The starting design was an antibody Fv set against a bacterial PhnB-like domain-containing protein, with its heavy chain over an acidic patch and its light chain reaching across to a proline-bearing loop.

Target: MAYDVPGAQSYDAGDKPVFVSVRGTDGDEITAYWKGLSQGATVVQDLAPAGWSPLYGMLKDRFGVTWVLDVTG

Starting design: VH: QVQLQESGPGLVAPSQSLSITCTVSGFSLTSYHVNWVRQPPGKGLEWLGMITKSGTTSYNSALKSRLSISKDNSKSQVFLKMNSLHTDDTARYYCARQRHQAADYWGQGTTLTVSS VL: DIVLTQSPASLSASVGETVTITCRASGNIGYYLAWYQQKQGKSPQLLVYYALRLADGVPSRFSGSGSGTQYSLKINSLQPDDFGSYYCQHTEDTPYTFGGGTKLEIK

This is the structural model for those sequences.
Amino acid sequence: MAYDVPGAQSYDAGDKPVFVSVRGTDGDEITAYWKGLSQGATVVQDLAPAGWSPLYGMLKDRFGVTWVLDVTG
Amino acid sequence: QVQLQESGPGLVAPSQSLSITCTVSGFSLTSYHVNWVRQPPGKGLEWLGMITKSGTTSYNSALKSRLSISKDNSKSQVFLKMNSLHTDDTARYYCARQRHQAADYWGQGTTLTVSS
Amino acid sequence: DIVLTQSPASLSASVGETVTITCRASGNIGYYLAWYQQKQGKSPQLLVYYALRLADGVPSRFSGSGSGTQYSLKINSLQPDDFGSYYCQHTEDTPYTFGGGTKLEIK
């Protein structure tokens, strides 16, 4: 369920950034998650088509967690 | 192979109800949303509603009071009901699978004629 | 409800020509727009989803563009098989709606 950014995400007791990634094969589901997470969030990169992905986006939620959502396939 | 096939009564009198069955194969109704779309003769496409993989429904705003969509996942069937039929409801009725917020596979459609 | 206005409503063109069909939305729908082709007497078939991406098996002479409220479907080097009707559909949120259609006829 969670998506890790290779080499960019580490988590230990002292790590300040929290990254969660969600990767799915269903754009309907990814869009629904994005809409829910966007409530009170700061959009870093709007959920949009990308060359490598049908949809990709990044936001920071109201709790300070950074989310990367993308559609595979 | 993904397939959808609509089955309905063909001819119905005004004020009666329509029931159309969409039978699917090649995919599970627990994995994909299904849409209903109609097309009056010589006219464009009109979205009627959908049922999500989890069973939630949404409907065309103008037709909402007359429409009901349900499904039986174990039988791979989706059902469209429409009450209080008018002659304007004469159309070809389609079911279609949804993926990536688009209808990627369509049935052949079934014709409903509403005539007294 | 979002209203989609397609232009033109009908279009005559010759094999080998390039045509562009447009779709305008009454509100922002982002990239949540699909294009369908419907040949006479047949079911619709998906051409483009998320405004820009070709569905599997669709020839590369088809391309979609646009976002927000303005969208286009371009067909390069028309083939005999391309004549028929074309519809846009928004799917940003329910209720979904279709454009009024564009009939593409052989000249």

All structures and outcomes here are computational predictions, not experimental measurements. Antibody residues carry the prefix H: or L: and are numbered sequentially along each chain, while target residues have no prefix.

The acidic patch lay where a target loop entered a helix. There H:K53 formed salt bridges with D26 and E29, H:H33 rested against D28, and H:Q98 and H:Q101 hydrogen-bonded to D28. H:R99 and H:H100 bonded to the backbone of T25 and G27. Farther along the helix, H:Q101 and L:Y32 met T31, and L:E92 paired with K35. L:Y31, L:Y50, L:L52 and L:R53 covered the stretch from A48 to L55. Each step mutated the template, meaning the best design so far, and was compared with it.

The first step combined H:R99E, L:Y31A and L:Y32F, and was strongly disfavored by the calculation. In CDR-H3, a residue donating a hydrogen bond to the target backbone became an acid near an already acidic surface. In CDR-L1, alanine removed the ring lying against A48 and P49, and phenylalanine removed the hydroxyl available to T31. No reliable pose emerged, so the blame could not be divided.

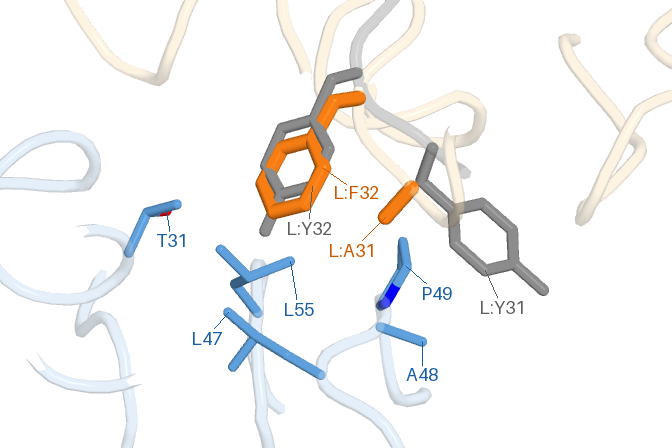
L:Y31A and L:Y32F near T31, A48 and P49, with old side chains gray, new ones orange and target residues blue. These views use one predicted model apiece and draw its polar contacts as dashes; some don't hold up in repeat predictions, and the text doesn't count them.

With L:Y32W, L:Y49L and L:Y50D, computed binding went down sharply. L:Y49, a framework residue, had only grazed P54, but L:Y50 in CDR-L2 had lain against both P54 and L55. Aspartate plausibly suited that nonpolar surface poorly, and tryptophan may have crowded T31, though the complex was too uncertain to show either.

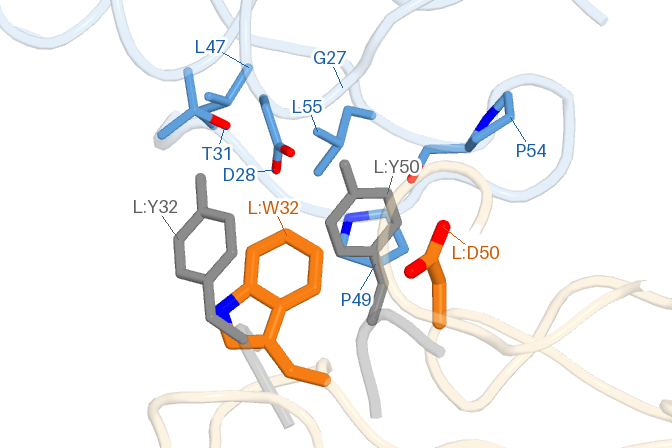
L:Y50D and L:Y32W near T31, P54 and L55.

The next step, H:H33S with L:Y32T and L:Y50I, was predicted to be very harmful. It replaced the rings touching D28, T31 and the P54–L55 surface with smaller side chains. These may have fallen short of their partners, but the model could not place the variant with confidence.

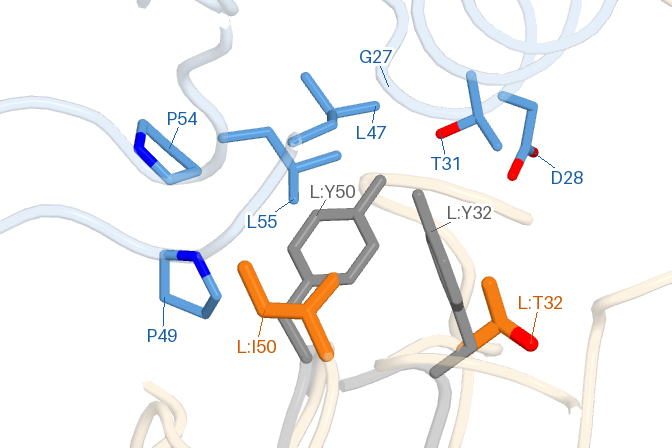
L:Y50I and L:Y32T near T31, P54 and L55.

H:H100G with H:Q101L was computed to be highly unfavorable. These CDR-H3 residues had supplied hydrogen bonds to G27, D28 and T31. Neither glycine nor leucine can make such bonds through a side chain, and glycine may also have loosened the loop. The binding mode was left unresolved.

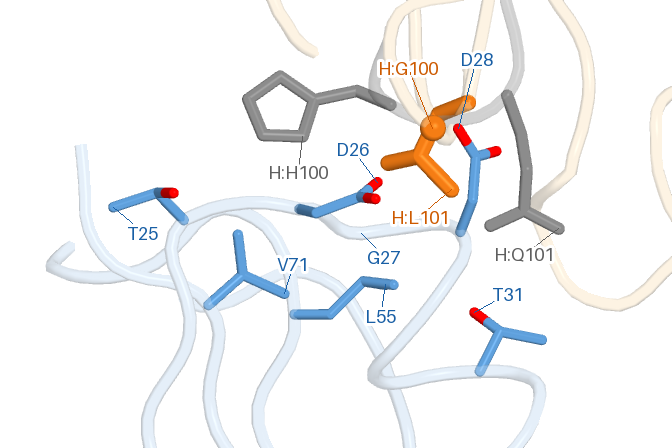
H:Q101L and H:H100G, laid onto the earlier design's pose, near G27, D28 and T31.

H:Q101R alone was also strongly disfavored by the calculation, and gave no dependable pose. A positive charge beside D28 might seem attractive, but glutamine had fitted closely against both D28 and T31. Arginine is longer and cannot accept hydrogen bonds through its side chain, so fit probably mattered more than charge here.

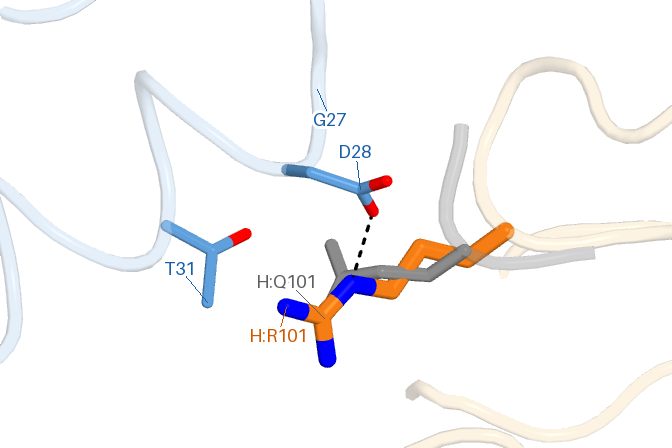
H:Q101R beside G27, D28 and T31.

Computed binding went down with L:D93W in CDR-L3. The aspartate had only brushed K35, and the tryptophan could not be placed reliably. Losing an acid near that lysine or adding a bulky ring could have been responsible. The starting design remained the template.

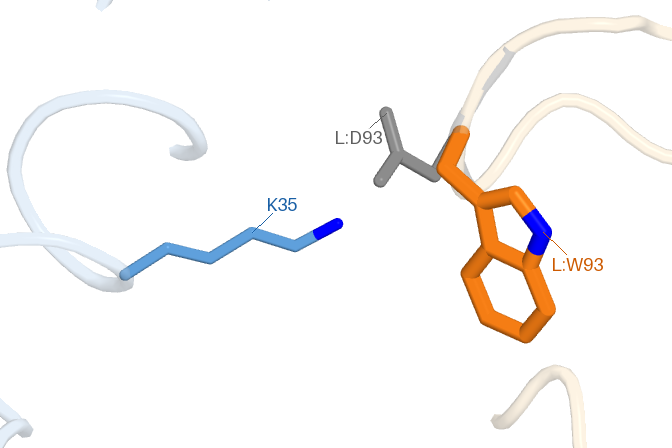
L:D93W beside K35.

H:Q98A together with L:R53H was favored by the calculation and became the template. In CDR-L2, arginine had touched P54 and bonded to the backbone of A50. Histidine lay against both P49 and P54 and bonded to the backbone of S53 and P54, suggesting that a compact polar ring suited this loop.

Alanine in CDR-H3 gave up the glutamine's contact with D28. Meanwhile H:H33 gained hydrogen bonds to D26 and D28, H:K53 settled against D26, and H:R99 and H:H100 released T25 and G27. This step alone could not separate the two mutations.

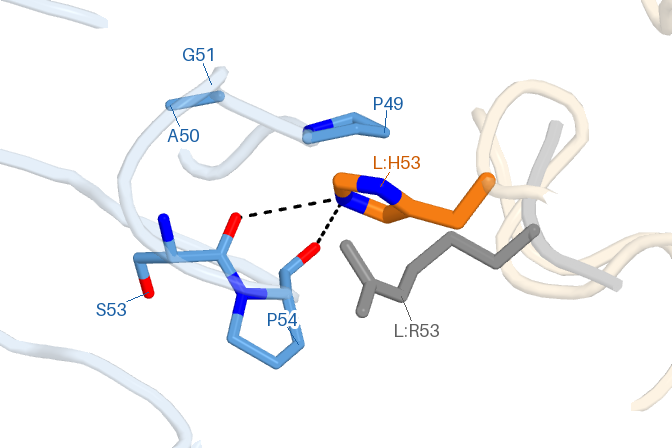
L:R53H among P49, A50, S53 and P54.

The combination of H:H33I, H:Q101K and L:Y49F was predicted to be very harmful. Lysine did form a salt bridge with D28, where glutamine had made a hydrogen bond. However, isoleucine in CDR-H1 could not keep the histidine's bonds to D26 and D28, and H:K53 lost E29. Phenylalanine skimmed P54 much as tyrosine had. The new ion pair apparently did not make up for the lost polar contacts.

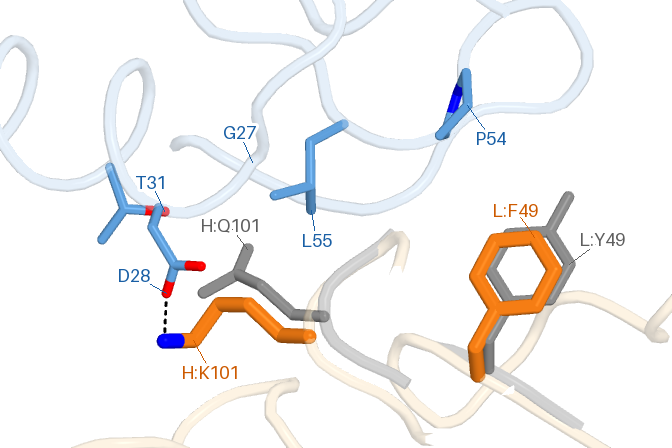
H:Q101K and L:Y49F near G27, D28, T31 and P54.

L:Y96K raised computed binding and was carried forward. The CDR-L3 tyrosine had been hydrogen-bonding to D28 in the template, and lysine turned that contact into a salt bridge. H:Q101 also regained its bond to T31, and L:E92 packed against K35. This position seemed able to deliver a positive charge to D28 without displacing its neighbors.

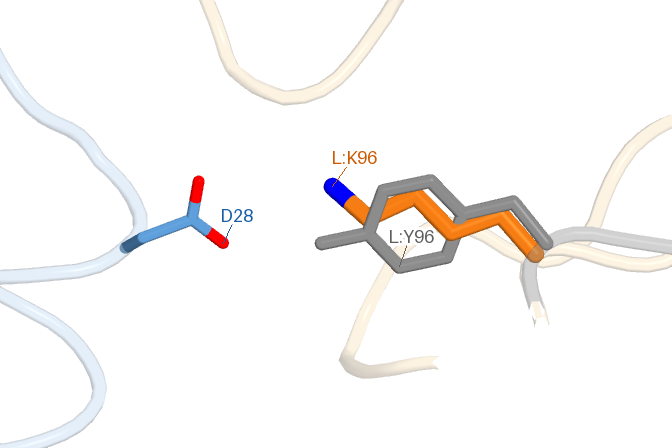
L:Y96K beside D28.

The reversion H:A98Q was computed to be highly unfavorable. Glutamine recovered its hydrogen bond to D28, and H:H100 and H:Q101 gained bonds through their backbones. But H:H33 and H:K53 both lost D26, including the lysine's salt bridge. In this setting, alanine appeared to allow a better arrangement across the acidic patch despite making no lasting contact itself.

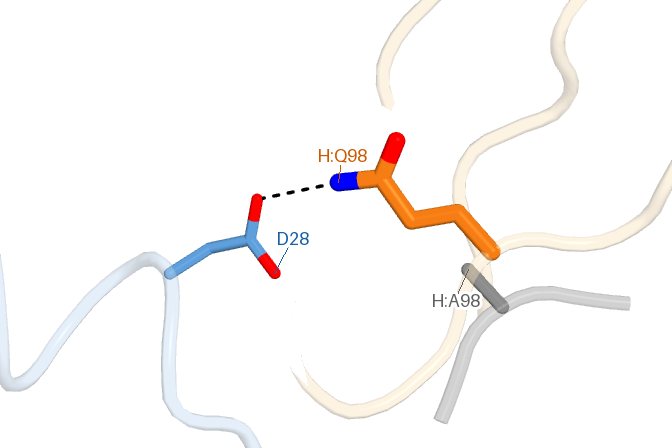
H:A98Q beside D28.

H:R99K was predicted to be harmless, though no improvement, and was not kept. By now the arginine bonded to the backbone of G73, the target's last residue, which lysine scarcely reached. That peripheral bond seemed to contribute little, at least while the positive charge was retained.

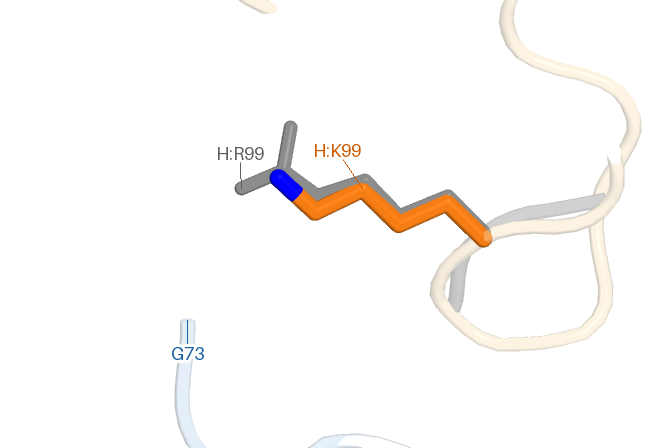
H:R99K beside G73.

After L:Y50E, computed binding fell steeply, and no trustworthy pose remained. This single mutation exchanged the ring covering P54 and L55 for a carboxylate. Proline and leucine side chains offer nothing to offset the cost of taking a charge out of water, a likely reason to prefer the broad face of tyrosine.

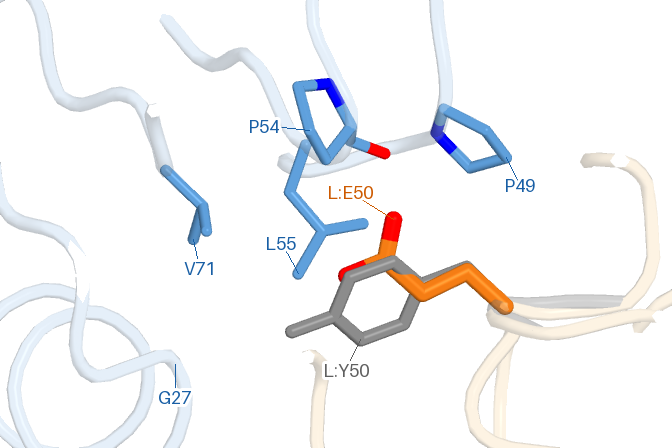
L:Y50E, laid onto the earlier design's pose, near P49, P54 and L55.

H:Q101R paired with L:H53R was strongly disfavored by the calculation. It replaced both the glutamine fitted against G27, D28 and T31 and the histidine fitted against the proline loop. The resulting placement was uncertain, echoing what H:Q101R had done alone in the starting design.

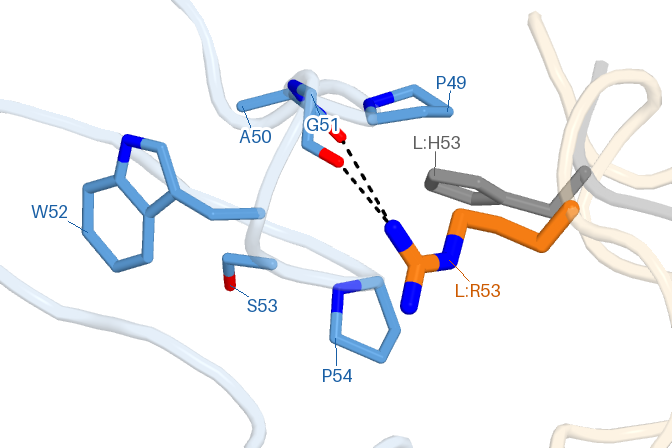
L:H53R near P49, A50, S53 and P54.

L:H53R by itself was computed to be unfavorable. Arginine still touched P49 and P54, but bonded to the backbone of A50 instead of S53 and P54. Across the interface, H:H33 kept touching D28 but lost its hydrogen bond to it. This isolated a preference for histidine, perhaps because its backbone bonds seated the whole Fv better.

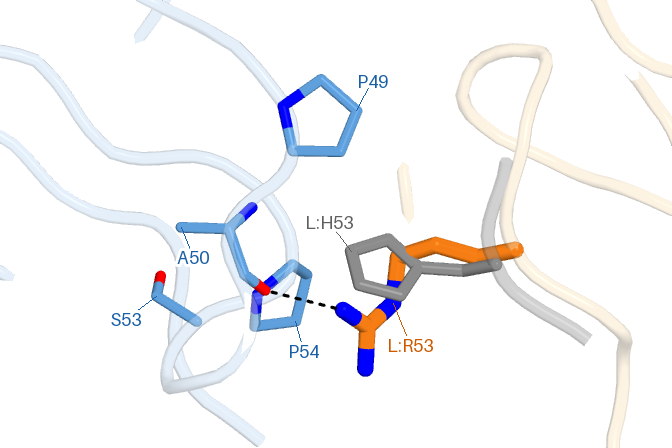
L:H53R beside P49, A50, S53 and P54.

The step with L:Y32K and L:Y50H sent computed binding far down. Lysine stayed against T31 but lost the tyrosine's hydrogen bond and its reach to L55, while the smaller histidine kept L55 but lost P54. H:H33 also lost its bond to D28. New bonds from H:Q101 to G27 and from L:E92 to K35 apparently could not offset the thinner coverage.

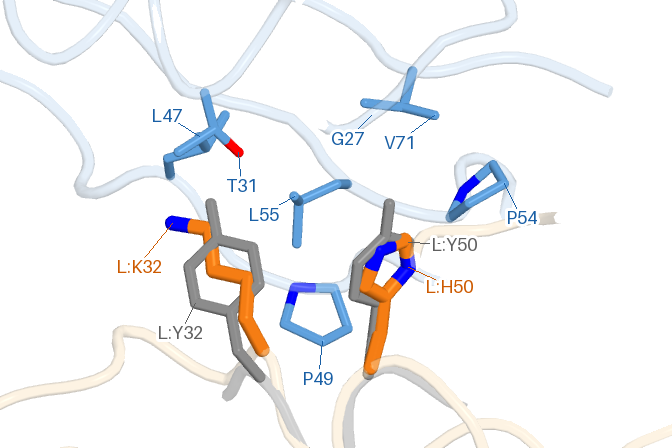
L:Y50H and L:Y32K near T31, P54 and L55.

H:H33K with L:Y49F left computed binding about unchanged, and the template stayed. Lysine replaced the histidine's hydrogen bonds to D26 and D28 with salt bridges, but H:Q101 lost its bond to T31, so gain and loss may have canceled. Phenylalanine again made only glancing contact with P54.

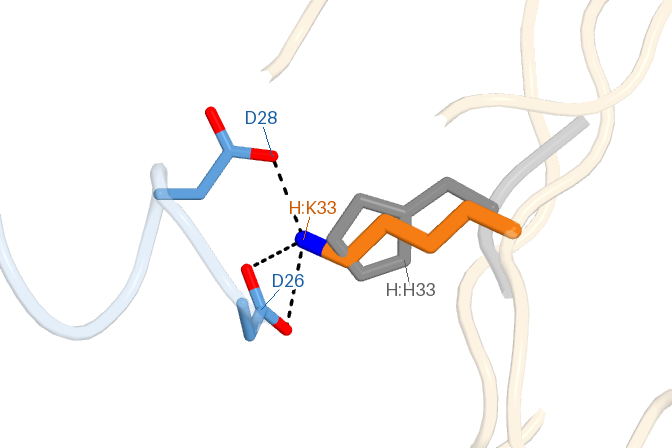
H:H33K beside D26 and D28.

Introducing H:H100R, L:Y49R and L:L52R was predicted to be very harmful. H:H100 had touched P54 and bonded to the backbone of G73, whereas arginine lay against T25, V71 and G73 and bonded to the backbone of T25 and T72. Neither light-chain arginine found a stable partner. P49 lost both the CDR-L2 leucine and L:H53, and H:H33 lost its bond to D28. The new contacts at the edge were seemingly a poor exchange for these.

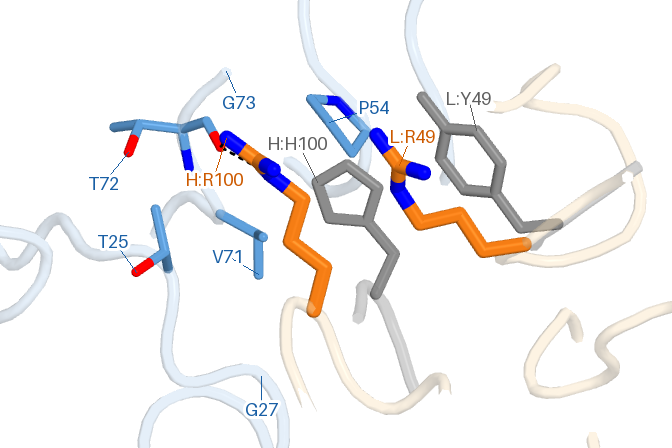
H:H100R and L:Y49R near T25, P54, V71, T72 and G73.

The combination of H:M50K, H:A98Q and L:Y32H was favored by the calculation and became the template. In CDR-H2, methionine had made no consistent contact, whereas lysine formed a salt bridge with D28. Glutamine bonded to D28 as well, and histidine preserved the packing and hydrogen bond at T31 while giving up L55. H:Q101 gained a bond to the G27 backbone, though H:H33 lost its bond to D28 and H:K53 lost its packing against D26 and its salt bridge with E29.

H:A98Q had been strongly disfavored alone, so its companions either outweighed it or changed its effect. The new salt bridge was a plausible contributor, but neither companion was tested separately.

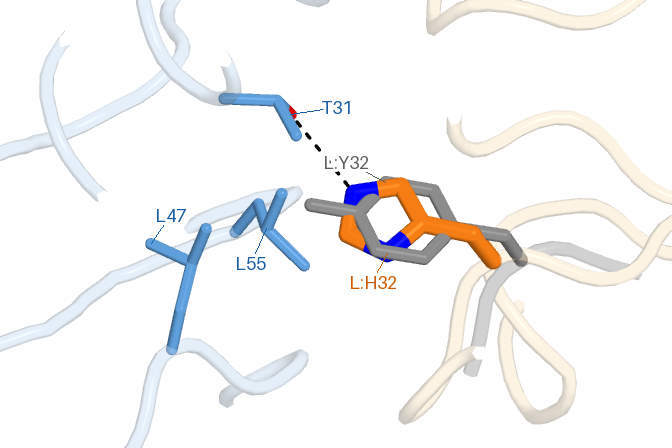
L:Y32H near T31, L47 and L55.

That design was the best overall, with a confidently modelled interface and much better predicted binding than the start. It carried H:M50K, L:Y32H, L:R53H and L:Y96K, with H:Q98 restored.

Final design: VH: QVQLQESGPGLVAPSQSLSITCTVSGFSLTSYHVNWVRQPPGKGLEWLGKITKSGTTSYNSALKSRLSISKDNSKSQVFLKMNSLHTDDTARYYCARQRHQAADYWGQGTTLTVSS VL: DIVLTQSPASLSASVGETVTITCRASGNIGYHLAWYQQKQGKSPQLLVYYALHLADGVPSRFSGSGSGTQYSLKINSLQPDDFGSYYCQHTEDTPKTFGGGTKLEIK

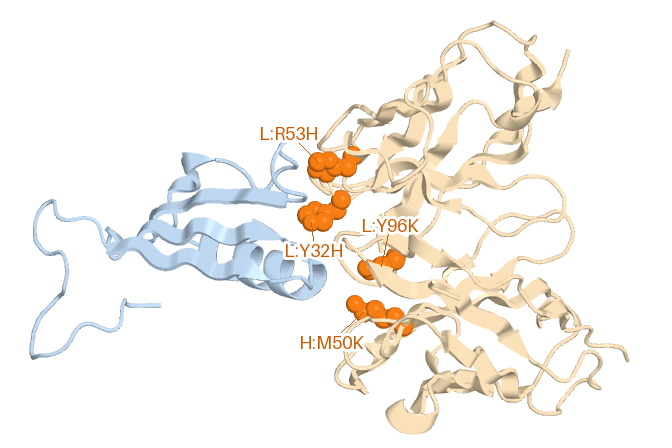
The whole final complex, with the target pale blue, the binder pale orange and side chains that differ from the start as orange spheres.

Taken together, the predictions favored surrounding D28 with well-placed positive charges and hydrogen-bond donors. Lysine at L:96 had direct support, and lysine at H:50 had support as part of a combination. H:Q101 was best left as glutamine, spanning G27, D28 and T31, and H:33 suited a donor toward D26, either histidine or lysine. The choice between alanine and glutamine at H:98 appeared to depend on its neighbors.

On the proline loop, the predictions favored tyrosine at L:50 over P54 and L55, and histidine at L:53 for the backbone, with L:Y31 and L:L52 retained against P49. T31 was served by tyrosine or histidine at L:32, and K35 by the acidic pair L:E92 and L:D93. The changes to avoid were an acid at L:50, arginine at H:101 or L:53, tryptophan at L:93, and probably any added charge that found no partner or displaced existing contacts.